The target is a bacterial DUF4255 domain-containing protein.

Target sequence: MTPLDLLEALKAYCEEITKDMRLLVRVQKNSTQAAERPPAVFVGNLPDKESEKKAAPYILLKLLTGKDDNEESICRVRIICVTFSEDKQENYIQCLNLLTRIKTKLLEDVVVDSRFSCQKPIEFIVYDDDLEVYQIGEIMTIWEMQQVERDVRKYLT

Starting nanobody, numbered sequentially along the chain: QVQLQESGGGLVQAGGSLRLSCKASGITLDDYFLTWYRQAPGKERELVALIDPFGTTYTVDSVKGRFTISRDNVQNTVYLEMNNLKPEDTAVYYCNARNLYSPSSYWGQGTQVTVSS

All structures and outcomes here are computed predictions, not measurements.

The first variant changes Ser102 to Gly in the binder's CDR3, where the serine makes no consistent target contact. Predicted affinity is much lower, and the starting design remains the incumbent. No reliable pose emerges; glycine may make the loop too flexible to present its neighbours.

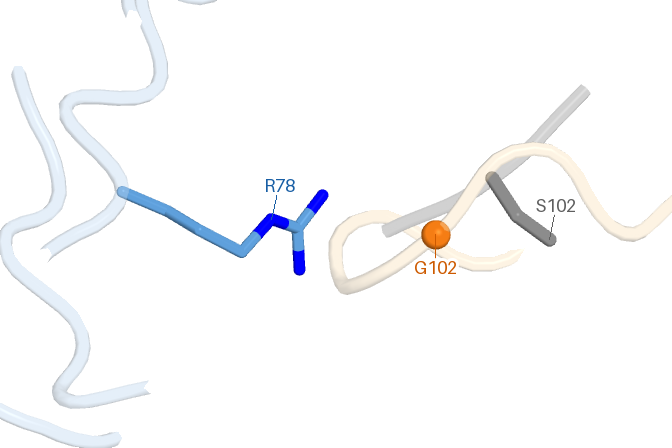
Ser102 to Gly near target Arg78, with the old side chain gray, the new one orange and target residues blue. Dashes in these pictures mark polar contacts in a single prediction; a bond that most other predictions lack is treated as absent in the text.

In CDR2, Pro53 to Val replaces a ring that rests on target Leu46. This variant is expected to be a much weaker binder. It cannot be placed with confidence, and since valine is also hydrophobic, proline's backbone restraint is probably what matters.

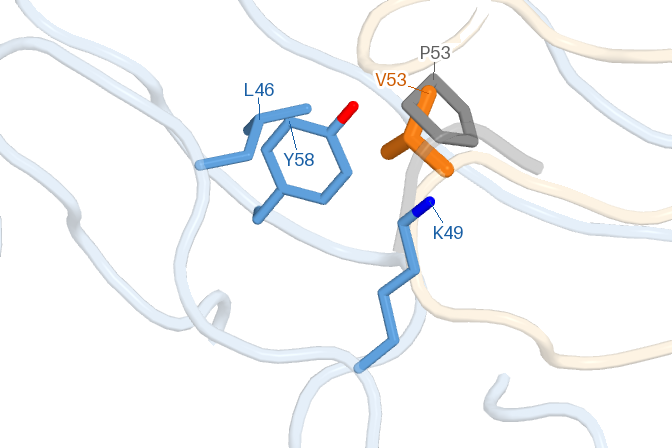
Pro53 to Val, with target Leu46, Lys49 and Tyr58.

Thr56 to His alters a CDR2 residue lying against target Ala55. The replacement is expected to enhance affinity, and the variant becomes the incumbent. Histidine keeps the Ala55 contact and also reaches target Arg26, so the larger ring plausibly covers more surface.

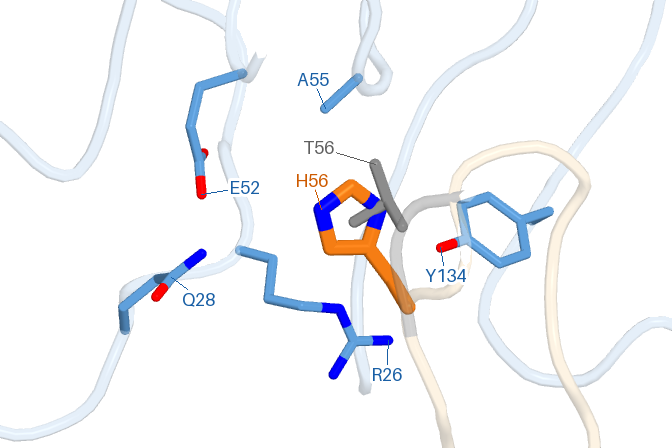
Thr56 to His, with target Arg26, Ala55 and Tyr134.

In CDR1, Asp31 to Tyr replaces a residue that forms a salt bridge with target Lys49. Predicted affinity is about the same, and the incumbent stays. Tyrosine only brushes target Asn45 and Leu46, suggesting that the salt bridge is worth little or that the ring compensates for it.

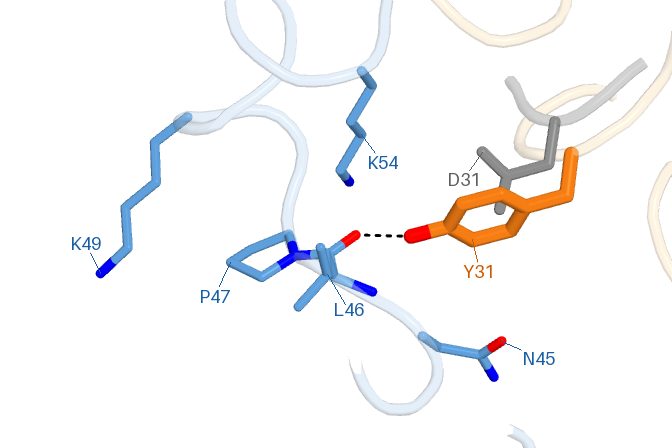
Asp31 to Tyr, with target Asn45, Leu46 and Lys49.

Asp31 to Leu exchanges the same partner of target Lys49 for an aliphatic side chain. Predicted affinity is far lower, with no dependable pose. Charge loss alone cannot explain this, because tyrosine is tolerated; perhaps a wholly nonpolar group suits this loop position poorly.

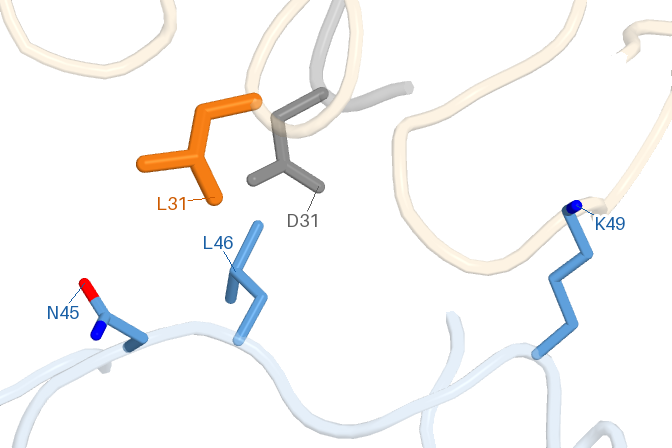
Asp31 to Leu, with target Asn45, Leu46 and Lys49.

Phe33 to Thr changes the CDR1 residue nestled against target Leu131, Tyr134 and Ile136. It is expected to hurt badly. The binding mode becomes uncertain, presumably because a small, polar threonine cannot cover that hydrophobic patch.

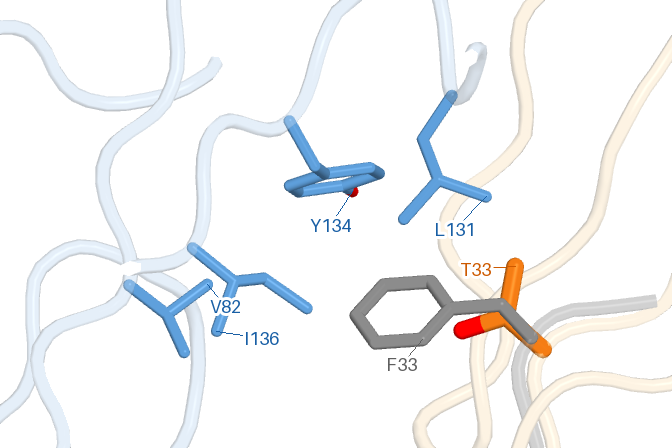
Phe33 to Thr, laid onto the earlier design's pose, with target Val82, Leu131, Tyr134 and Ile136.

Ser105 to Arg lengthens a CDR3 side chain that has no regular partner on the target. The variant is expected to be a stronger binder and takes over as incumbent, retaining His56. Arginine lies against target Asp129 and hydrogen-bonds to its backbone. A long, positive side chain seems well matched to this acidic loop.

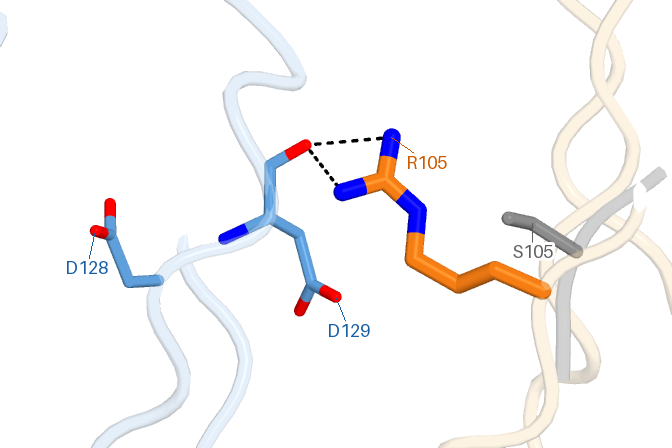
Ser105 to Arg, with target Asp128 and Asp129.

The next variant combines Leu100 to Trp, Tyr101 to Glu and Arg105 to His, all in CDR3. In the incumbent, Leu100 contacts target Leu46, Tyr58 and Leu60, while Arg105 engages target Asp129. Tyr101 touches target Asn45, Leu60 and Lys62, hydrogen-bonds to the Leu46 backbone, and bonds through its own backbone to target Arg78. Together the replacements are expected to reduce affinity sharply, and no trustworthy pose results. Crowding by tryptophan, a charge beside target Leu60 and histidine's shorter reach are all possible causes, but they cannot be separated.

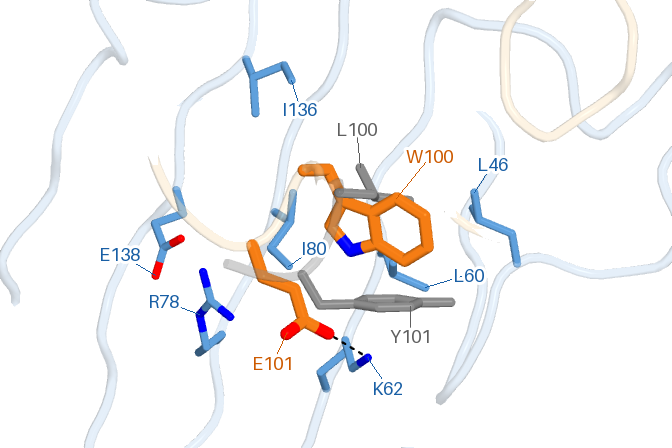
Leu100 to Trp and Tyr101 to Glu, with target Leu46, Leu60, Lys62 and Arg78.

Ser102 to Gly returns, now alongside His56 and Arg105, with the serine just grazing target Arg78. Predicted affinity is again much lower. Glycine still grazes Arg78, and binder Arg105 gains a salt bridge with target Asp129, but binder Phe54, Leu100 and Tyr101 lose contact with target Lys49, Tyr58 and Asn45, respectively. This suggests an indirect effect through loop shape.

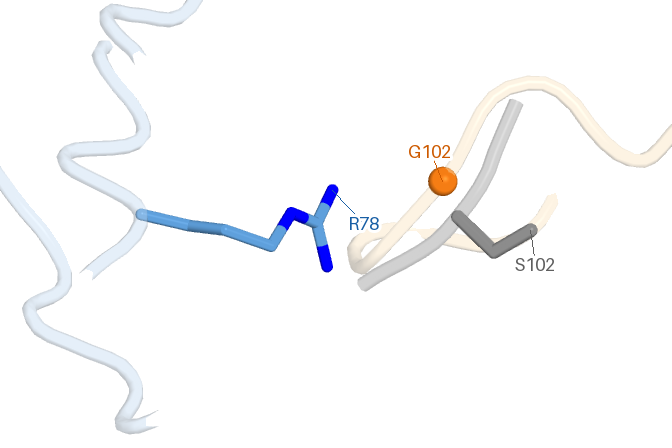
Ser102 to Gly, with target Arg78.

Asp31 to Glu, Leu50 to Ser and Arg98 to Ile come together, one in each CDR. Asp31 now skims target Leu46, Leu50 sits against target Leu131 and Tyr134, and Arg98 touches target Ile136 while forming a salt bridge with Asp129. This is expected to be a far weaker binder, and its placement is unresolved. Losing hydrophobic packing or the salt bridge could be responsible, though no single replacement can be blamed.

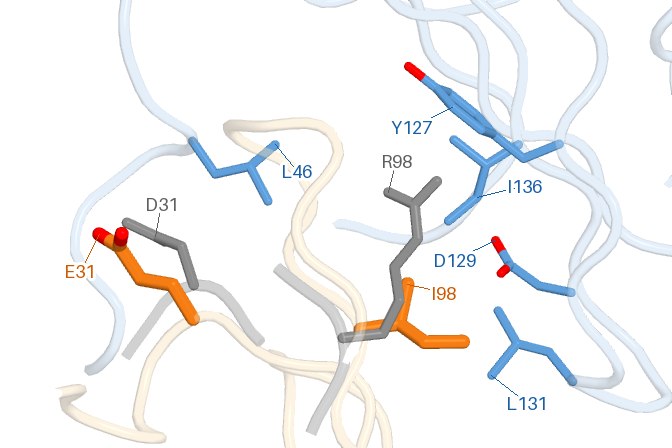
Arg98 to Ile and Asp31 to Glu, with target Leu46, Asp129, Leu131 and Ile136.

Another combination joins Asp31 to Tyr, Tyr101 to Leu and Ser102 to Gly. Asp31 and Ser102 lightly touch target Leu46 and Arg78, respectively, while Tyr101 contacts target Asn45, Leu46, Leu60, Lys62 and Arg78. Predicted affinity is higher, and all three replacements pass into the new incumbent.

Leu101 keeps the packing against target Leu60 and the backbone hydrogen bond to Arg78, while Tyr31 and Gly102 stay marginal. Binder Arg105 gains a salt bridge with target Asp129, although binder Phe54 and Leu100 leave target Leu46, and Phe54 also leaves target Ala55. These contacts do not readily explain the gain. Since Tyr31 alone was neutral and Gly102 alone was harmful, the replacements appear to depend on one another; perhaps a flexible loop accommodates leucine better than tyrosine at position 101.

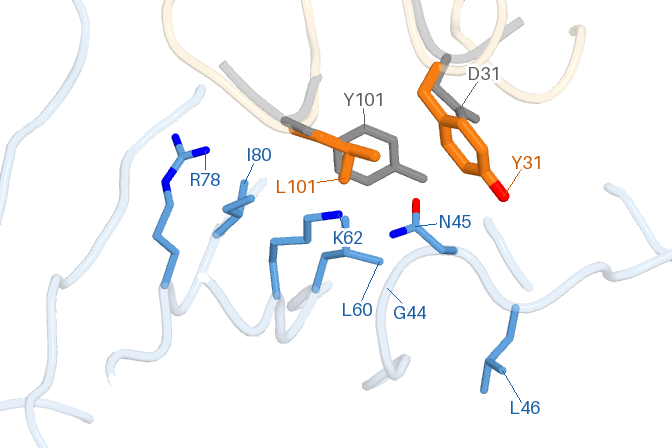
Tyr101 to Leu and Asp31 to Tyr, with target Asn45, Leu46, Leu60, Lys62 and Arg78.

Back in CDR2, His56 to Gly removes the side chain resting on target Ala55. It is expected to reduce affinity greatly. Glycine scarcely reaches target Ala55 and Tyr134, and the pose shifts. Despite some new packing elsewhere, binder Tyr37 loses its hydrogen bond to the target Asp130 backbone, binder Leu47 and Leu50 leave target Leu131, and binder Lys64 approaches the similarly charged target Arg26. A side chain here probably helps set the nanobody's orientation.

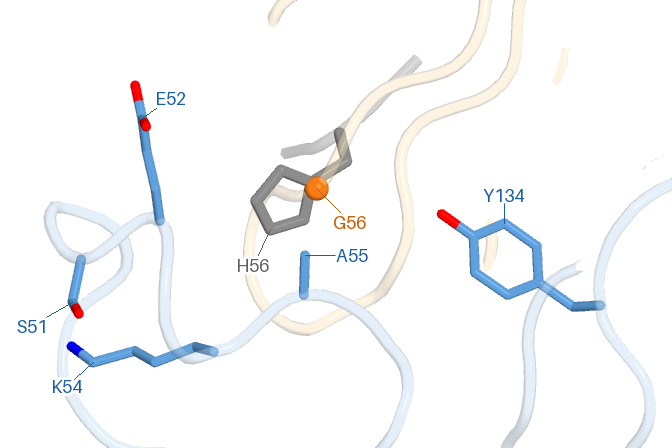
His56 to Gly, with target Lys54, Ala55 and Tyr134.

Tyr58 to Leu changes the binder's CDR2 tyrosine, which lies across target Arg26, Glu132 and Val133. Predicted affinity is essentially unchanged, so the incumbent keeps tyrosine. Leucine holds on to Glu132 and Val133, implying that the ring's contact with Arg26 is dispensable.

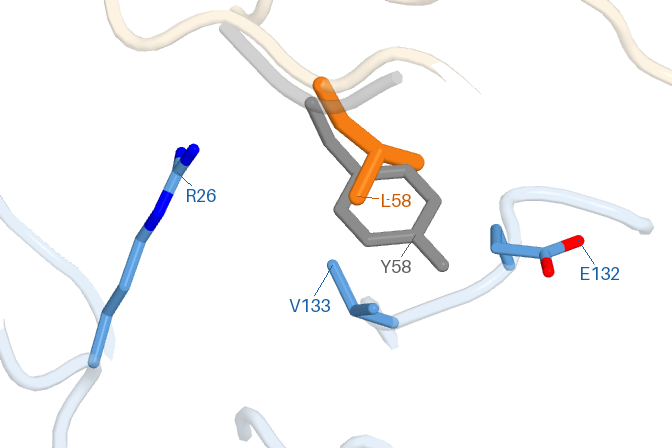
Binder Tyr58 to Leu, with target Arg26, Glu132 and Val133.

Tyr31 to Asp restores the original CDR1 residue where tyrosine makes only glancing contact with target Leu46. The reversion is expected to hurt, and Tyr31 stays. Aspartate actually packs against Leu46, so contacts do not explain the result. The comparison does show that tyrosine contributes in this background, although it made no difference earlier.

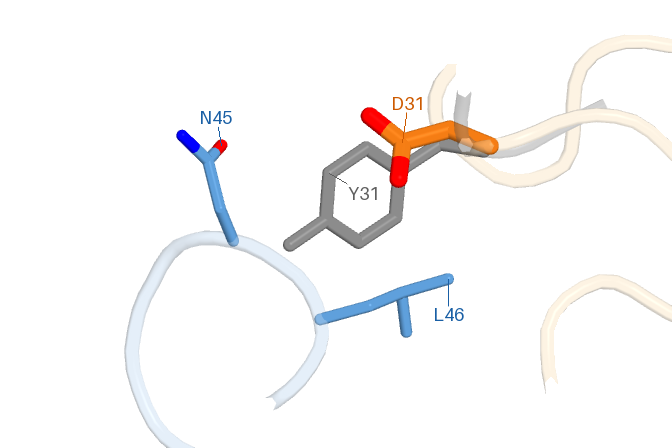
Tyr31 to Asp, with target Asn45 and Leu46.

Leu50 to Arg replaces the CDR2 leucine that contacts target Leu131 and Tyr134. Predicted affinity is far lower, and the incumbent stands. No convincing pose is found. Although acidic target residues lie nearby, this position faces hydrophobic side chains, where a long, charged group is probably hard to bury.

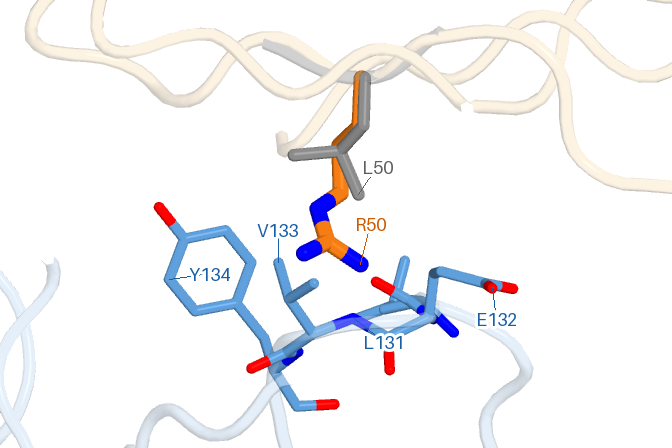
Leu50 to Arg, laid onto the earlier design's pose, with target Leu131, Glu132, Val133 and Tyr134.

The best design overall carries Asp31 to Tyr, Thr56 to His, Tyr101 to Leu, Ser102 to Gly and Ser105 to Arg. Its interface is confidently modelled, and it is expected to be a much stronger binder than the start.

Final sequence: QVQLQESGGGLVQAGGSLRLSCKASGITLDYYFLTWYRQAPGKERELVALIDPFGHTYTVDSVKGRFTISRDNVQNTVYLEMNNLKPEDTAVYYCNARNLLGPSRYWGQGTQVTVSS

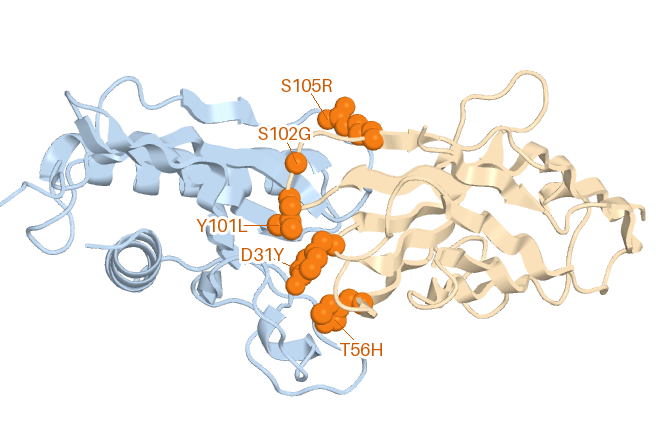
The final complex, with the target pale blue, the binder pale orange and side chains that differ from the start as orange spheres.

The predictions favor a binder that covers target Leu131, Tyr134 and Ile136 with hydrophobic side chains, here Phe33 and Leu50, while Leu100 and Leu101 cover target Leu60. They favor positive charge facing target Asp129, supplied by Arg98 and Arg105. Hydrogen bonds from binder Tyr37, Asp52 and the Thr57 backbone also support the modelled interface, though those positions were not varied. In CDR2, proline is preferred at 53 and histidine at 56, while 58 accepts tyrosine or leucine. Tyr31, Leu101 and Gly102 are favored as a set. The predictions argue against a small polar residue at 33, arginine at 50, leucine at 31, valine at 53, glycine at 56, and glycine at 102 without its accompanying replacements.